Mutations in a minibinder against a RelE/ParE family toxin

The starting design was a helical minibinder of 76 residues, modelled with its third and fourth helices against a bacterial RelE/ParE family toxin from a type II toxin-antitoxin system.

Target sequence: MVRISYHARTDIVDILRYTEVKFGAAARGRYQDLLQAAFRAIACEPGRVGSAARDELSPGLRSLHLFFCRLEVTSQRVVRPRHIVFYRAAAGEVIEIVRILHDVMEVSSHLEHLHQ

Starting design: QEYTTEELLNSSAARKAVLRESASFDDALEAIERLMLRAAEKRVAGASPEKKRRALQELQAQLFEIMKKMEEEAAQ

Structure prediction before any mutation:
């Protein structure tokens, strides 16, 4: 089971809005399907191929680049996704999606709320 | 011309040839993915659903590595 944090919900909205403005409604739909596939994949196998422990950023944190979820989508694929999902285990076998950041971003500054 | 996964991982010349033969970076990446998928499907023909799923995960990791190398080479 996956829970999406407030910050991650804002990330999703911004990503999908940017994608629609730049590449159109069809591209937004493909990226939305990719994100949903990624969340299902993370819930099913949190340590899957392509994921990495990110304890240096916050204890228990993991990351997964969306590129590793491209083949989980059966319809039109996103050829070169550019975002990384950050997540961690929460109580009750729940996985919390913490942030979704572009792969060129300086990550530590966007995760400072986890240190408070 | 067809390249193996190993050639695409280990040969800058192979990667550059695919890029040169393609209309765009994304077209090159899709062409490489199709080659790798065909090889993987033959390799895991008749395998369990779980083994097929693992093979796809590993294919994605290899393709990511190839993509990163192609990006680095294009930036030079």
């Amino acid at each position: 089971m996956v829970r999406i944090s407030y910050h991650a919900r804002t990330d999703i909205v911004d990503i999908l809005r940017y994608t629609e403005v730049k590449f159109g409604a069809a591209a937004r739909g493909r990226y939305q399907d990719l994100l949903q596939a990624a969340f299902r994949a993370i819930a099913c196998e949190p340590g899957r191929v392509g994921s990495a422990a990110r304890d240096e950023l916050s204890p228990g944190l993991r990351s997964l680049h969306l590129f590793f979820c491209r083949l989980e989508v059966t319809s039109q694929r996103v050829v070169r996704p550019r975002h990384i999902v950050f997540y961690r285990a929460a109580a009750g076998e729940v996985i919390e999606i913490v942030r979704i950041l572009h792969d060129v971003m300086e990550v530590s500054s966007h995760l400072e709320h986890l240190h408070q | 011309q067809e390249y193996t996964t190993e050639e695409l991982l280990n040969s800058s010349a192979a990667r550059k040839a695919v890029l040169r033969e393609s209309a765009s970076f994304d077209d090159a990446l899709e062409a490489i993915e199709r080659l790798m998928l065909r090889a993987a499907e033959k390799r895991v023909a008749g395998a369990s659903p779980e083994k097929k799923r693992r093979a796809l995960q590993e294919l994605q990791a290899q393709l990511f590595e190839i993509m990163k190398k192609m990006e680095e080479e294009a930036a030079q």

The site comprised a short target helix, Phe67 to Glu72, with a neighbouring strand and loops. The binder's fourth helix laid Leu56, Gln60, Leu63, Phe64 and Met67 across target Phe67, Phe68 and Leu71. Binder Asp26, Glu33 and Glu71 formed salt bridges with nearby target arginines. All structures here were computed, and each binding outcome is a prediction from a modelled interface, not a measurement.

Step 1 was Ala40Met, at a third-helix position with no steady target contact. Predicted affinity rose, and the variant became the best design so far. Met40 made no steady contact either, but binder Gln60 gained hydrogen bonds to target Glu72 and the Leu71 backbone, and binder Ala61 settled against target Phe68. The benefit was probably indirect, perhaps a shift in how the helices sat.

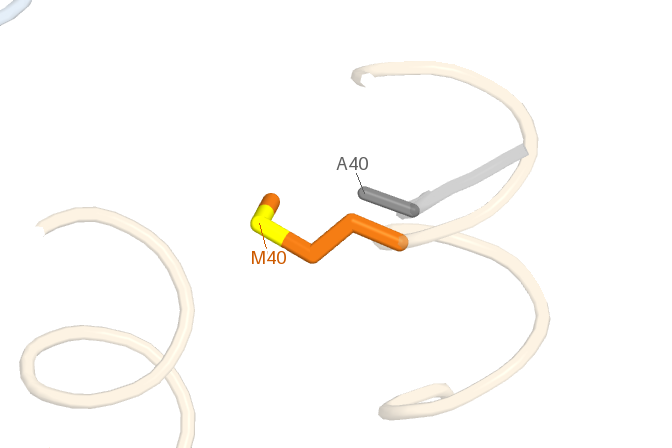
Ala40Met, with the old side chain gray and the new one orange; target residues, blue in close-ups, are too distant to appear here. These views use one predicted model apiece and draw its polar contacts as dashes; a bond that most other predictions lack is treated as absent in the text.

Step 2 tried Leu35Gln, also in the third helix and without a target partner. The variant scored about level with the best design so far and was not kept. Glutamine likewise stayed clear of the target, which may explain why the added polarity mattered little.

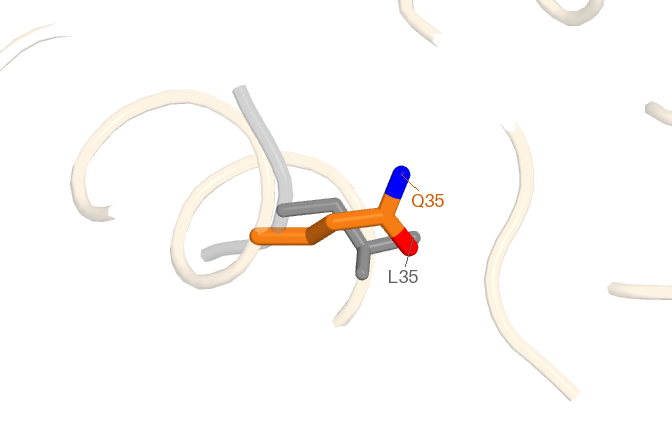
Leu35Gln, with no target residue near enough to draw.

In step 3, Leu63Val altered a fourth-helix residue resting on target Phe67. It was predicted to bind worse. Valine still touched the ring, but binder Glu33 lost a salt bridge to target Arg77, and binder Gln60 its hydrogen bond to target Glu72. The shorter, beta-branched side chain may have changed the seating of the helix.

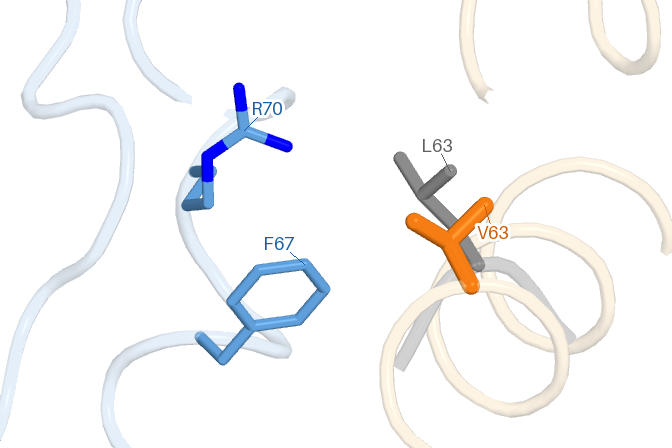
Leu63Val beside target Phe67 and Arg70.

Step 4 combined Asp26Tyr+Glu33Asp in the third helix. Asp26 had touched target Val79 and paired with Arg80, while Glu33 had bridged target Arg70 and Arg77 and touched Leu71. Predicted affinity fell sharply, and the binder could not be placed reliably. Removing one carboxylate and shortening the reach of another plausibly disrupted the arginine pairing, though neither mutation was tested alone.

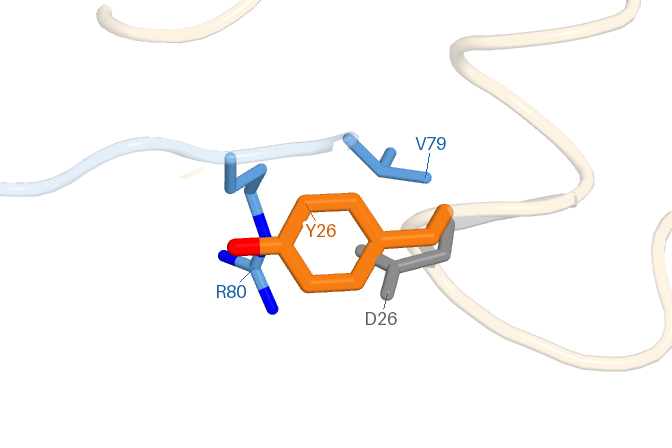
Asp26Tyr near target Val79 and Arg80, with the variant laid onto the earlier design's pose.

Step 5, Leu63Phe, returned to the leucine on target Phe67. The variant scored far below the best design so far, with no dependable binding arrangement. An aromatic ring may have been too bulky here. Together with the valine result, this suggested a space closely fitted to leucine.

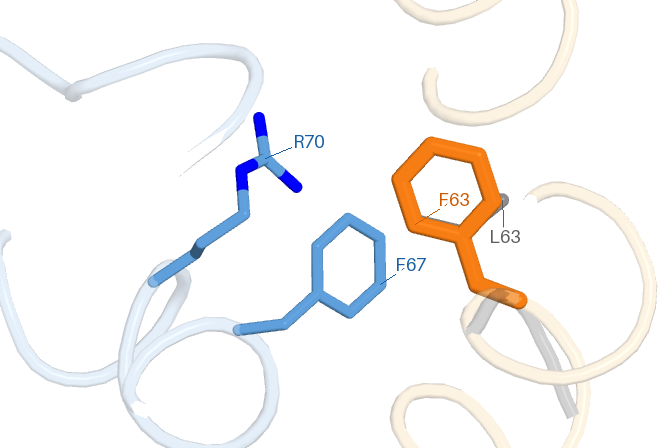
Leu63Phe with target Phe67 and Arg70.

Met67Gly, in step 6, replaced a fourth-helix side chain lying against target Phe67 and Arg80. It underperformed badly in silico. Glycine held neither contact, and the hydrogen bond from binder Gln60 to target Glu72 disappeared. Losing the side chain probably left a gap, and glycine may also have loosened the helix.

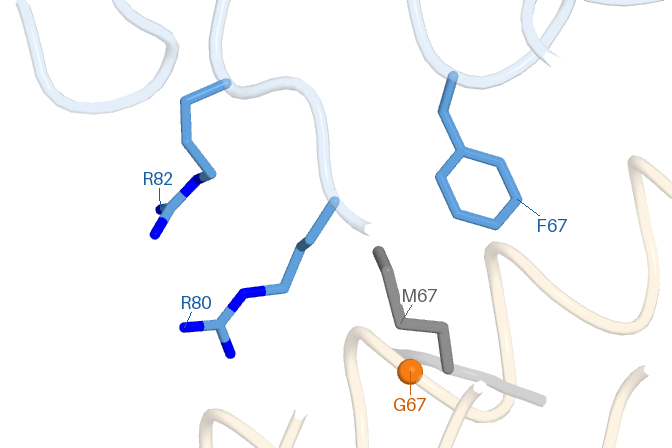
Met67Gly with target Phe67, Arg80 and Arg82.

Step 7 introduced Phe64Pro, where the binder's ring had nestled against target His65, Phe67 and Phe68. Binding was predicted to be far worse, and the docking became uncertain. Proline removes the aromatic surface and cannot donate a helical backbone hydrogen bond, so both packing and the fourth helix may have suffered.

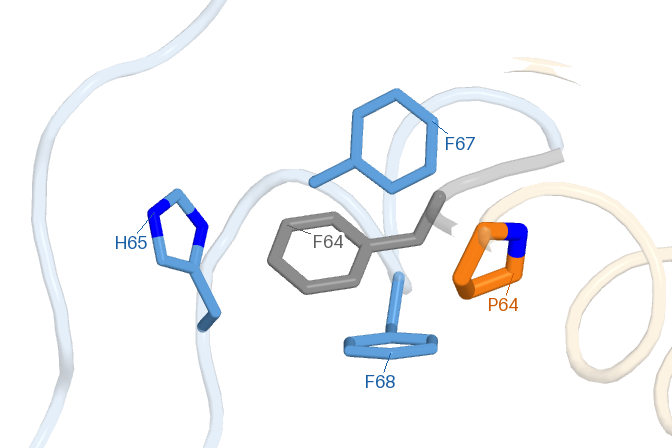
Phe64Pro facing target His65, Phe67 and Phe68.

Step 8 was Glu30Tyr+Gln60Arg. Binder Glu30 had leaned on target Val79. Binder Gln60 had packed against target Phe68 and Leu71 while hydrogen bonding to Glu72 and the backbone of Phe68, Arg70 and Leu71. Predicted affinity dropped steeply, and no trustworthy pose emerged. Arginine may have been unable to reproduce the amide's close-fitting bonds, but the tyrosine's share could not be separated.

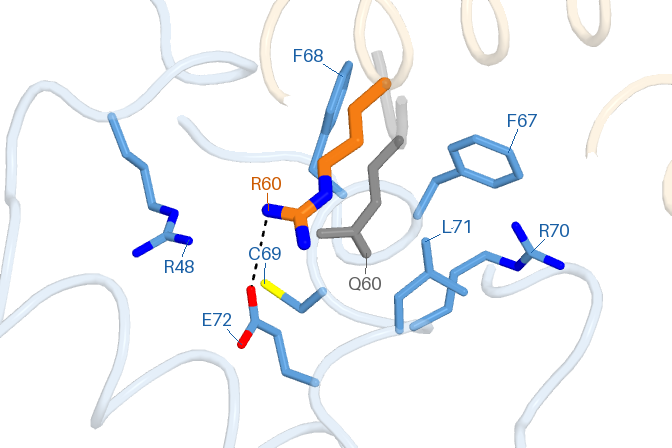
Gln60Arg with target Arg48 and the stretch from Phe67 to Glu72.

Step 9 changed that hydrogen-bonding glutamine alone, with Gln60Tyr. This scored far below the best design so far. Tyrosine kept only the packing against target Leu71, and binder Ala61 came away from target Phe68. The rigid ring probably could not fit where the amide had met the target backbone.

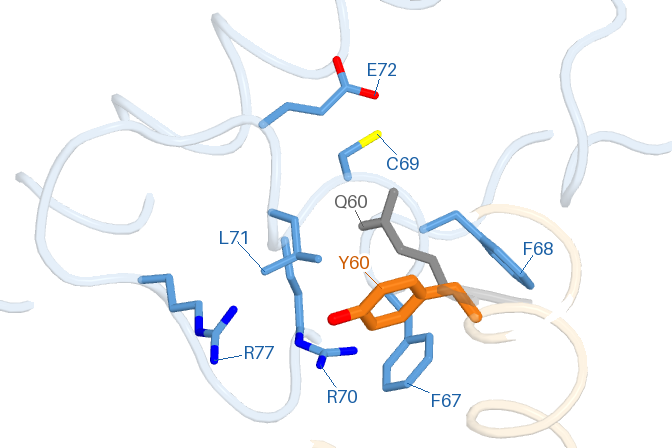
Gln60Tyr with target Phe67 through Glu72 and Arg77.

Step 10 made Glu30Leu, at the third-helix position touching target Val79. The variant outperformed its parent in silico and became the best design so far, carrying Ala40Met+Glu30Leu. Leucine met the same valine. A hydrocarbon side chain likely suited that nonpolar partner better than a carboxylate, which is costly to shield from water.

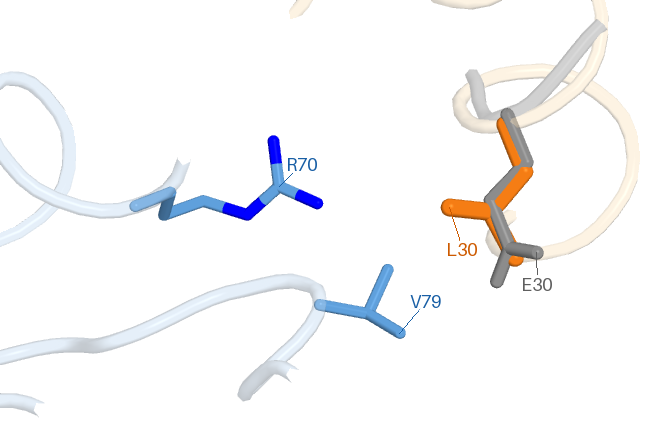
Glu30Leu beside target Arg70 and Val79.

In step 11, Asp26Met+Leu56Trp changed the aspartate beside target Val79 and Arg80, and a fourth-helix leucine on target Leu71. The pair was predicted to bind much worse, and its placement was unresolved. A lost salt bridge, crowding by tryptophan, or both could have been responsible.

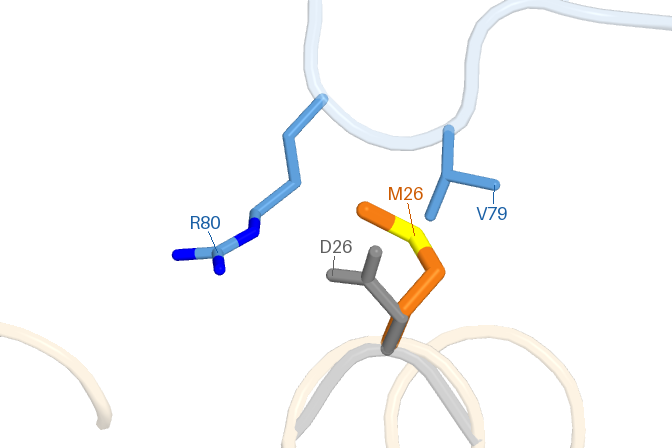
Asp26Met near target Val79 and Arg80, with the variant superimposed on the earlier design's pose.

Step 12 tested Leu19Met in the second helix, where leucine had no lasting target contact. Predicted affinity was essentially unchanged, and Leu19 was retained. Methionine also lay off the interface, where one hydrophobic side chain could presumably stand in for another.

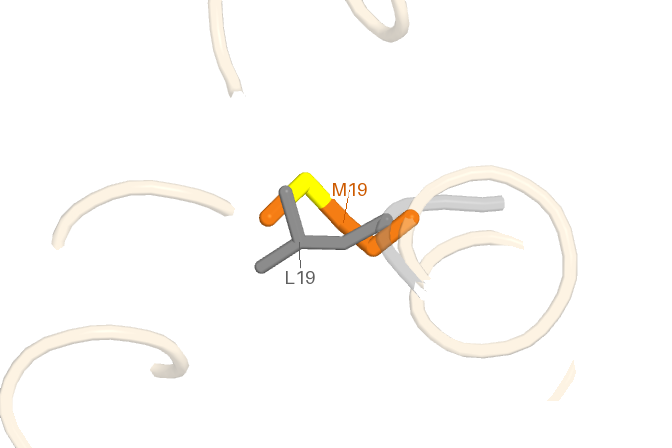
Leu19Met, with no target residue within drawing range.

Leu29Arg followed in step 13. In the best design so far, this third-helix leucine lay against target Phe67 and Arg80. Predicted affinity fell a long way, and the model gave no reliable complex. A positive charge was probably ill suited to a packed position beside a target arginine.

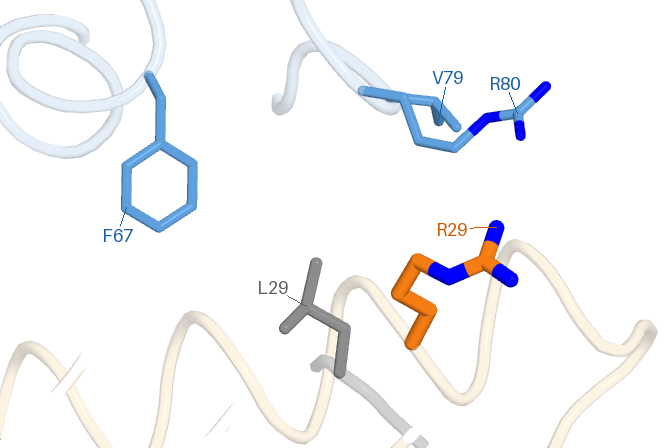
Leu29Arg with target Phe67, Val79 and Arg80.

Step 14 was Gln60Met, replacing the glutamine that hydrogen bonded to the target helix and by now also touched its Cys69. The variant scored below the best design so far. Methionine packed against target Phe68 and Leu71 without the hydrogen bonds, and binder Gln57 lost touch with target Arg48. A flexible chain seemed to fit more easily than tyrosine had, but both results pointed to the value of the amide.

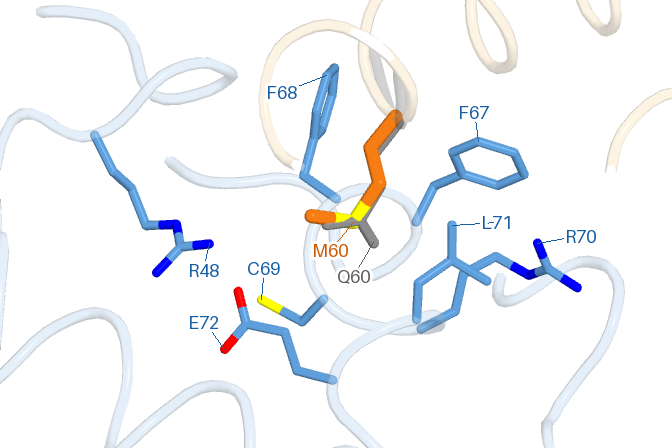
Gln60Met with target Arg48 and Phe67 through Glu72.

Step 15 applied Leu35Gln, still outside the interface, to the design now carrying Leu30. Predicted binding stayed about the same, and the variant was set aside. Gln35 again found no steady target partner.

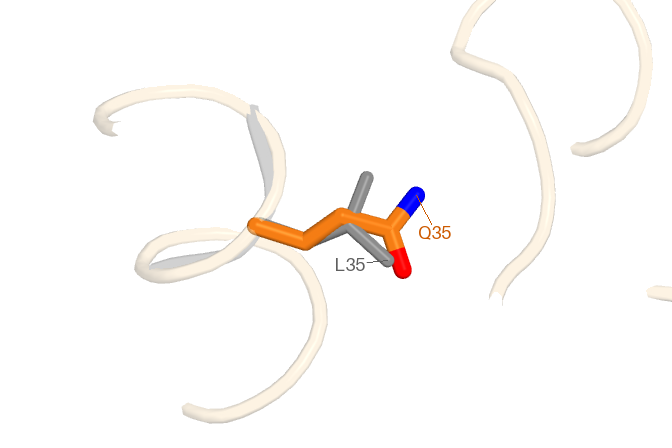
Leu35Gln, with no target residue close enough to show.

Step 16 paired Phe25Leu+Leu30Phe, at third-helix positions resting on target Arg80 and Val79, respectively. The variant underperformed in silico. Binder Leu25 still reached target Arg80, but binder Phe30 had no steady contact, and binder Leu29 parted from target Phe67. Exchanging the side chains may have spoiled the local fit, with either mutation contributing.

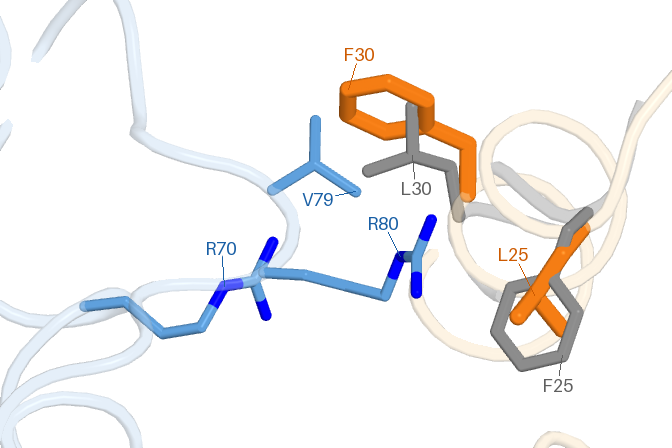
Phe25Leu+Leu30Phe with target Arg70, Val79 and Arg80.

Step 17 combined Leu35Gln+Ile66Val, in the third and fourth helices, where neither residue steadily touched the target. It was predicted to bind better, and both mutations were carried forward. The new side chains also stayed off the target, while binder Leu59 gained contact with target Leu71 and binder Leu29 lost target Phe67. Since Leu35Gln alone had been neutral, Ile66Val or the combination may have adjusted the helix packing. The contacts did not clearly explain the gain.

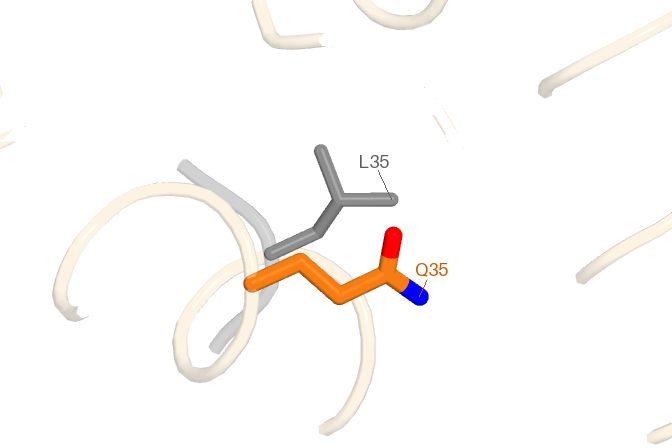
Leu35Gln in close-up, with no target residue near enough to appear.

Step 18 tried Glu33Gln+Leu56Phe. Both old residues had touched target Leu71, and Glu33 had paired with target Arg70 and Arg77. The variant scored far below the best design so far. Gln33 made only a hydrogen bond to target Arg70, while Phe56 stayed on target Leu71. Binder Leu59 and Gln60 lost their packing with target Leu71 and Cys69, respectively. Binder Leu29 regained target Phe67, and binder Arg53 replaced Arg54 opposite target Glu45. The lost charge was a plausible cause, though the larger ring may have contributed.

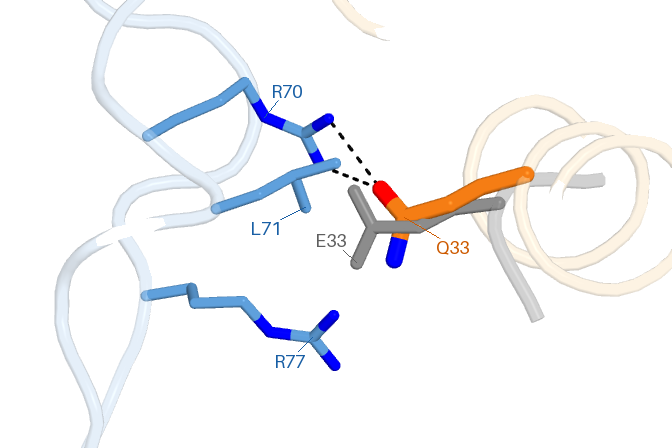
Glu33Gln with target Arg70, Leu71 and Arg77.

The best design overall came from step 17. It carried Glu30Leu+Leu35Gln+Ala40Met+Ile66Val and was predicted to bind far better than the start, with a confidently modelled interface.

Final design: QEYTTEELLNSSAARKAVLRESASFDDALLAIERQMLRAMEKRVAGASPEKKRRALQELQAQLFEVMKKMEEEAAQ

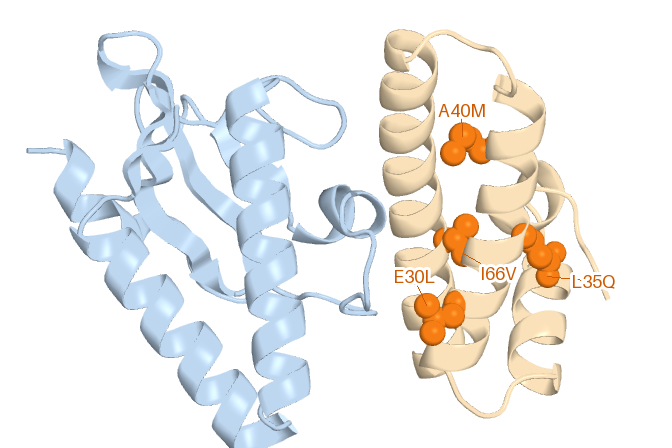
The whole final complex, with the target pale blue, the binder pale orange and the side chains that differ from the start as orange spheres.

Against this target, the predictions favored a closely fitted hydrophobic face around a precise polar anchor. The anchor was binder Gln60, hydrogen bonded to the target helix backbone and Glu72. Binder Leu63, Phe64 and Met67 covered the target's Phe67 and Phe68 patch, binder Leu56 and Leu59 met target Leu71, and leucine was preferred at binder position 30, against target Val79. Acidic binder residues Asp26, Glu33 and Glu71 matched the target's arginines, although the first two were changed only alongside other mutations and Glu71 was never varied. Positions off the interface also appeared to help indirectly, most clearly Met40.

The predictions argued against replacing binder Gln60, making Leu63 smaller or larger, putting proline or glycine in the fourth helix's contact face, or placing a positive charge at position 29. With less certainty, they also disfavored shortening or neutralizing the acids at binder positions 26 and 33.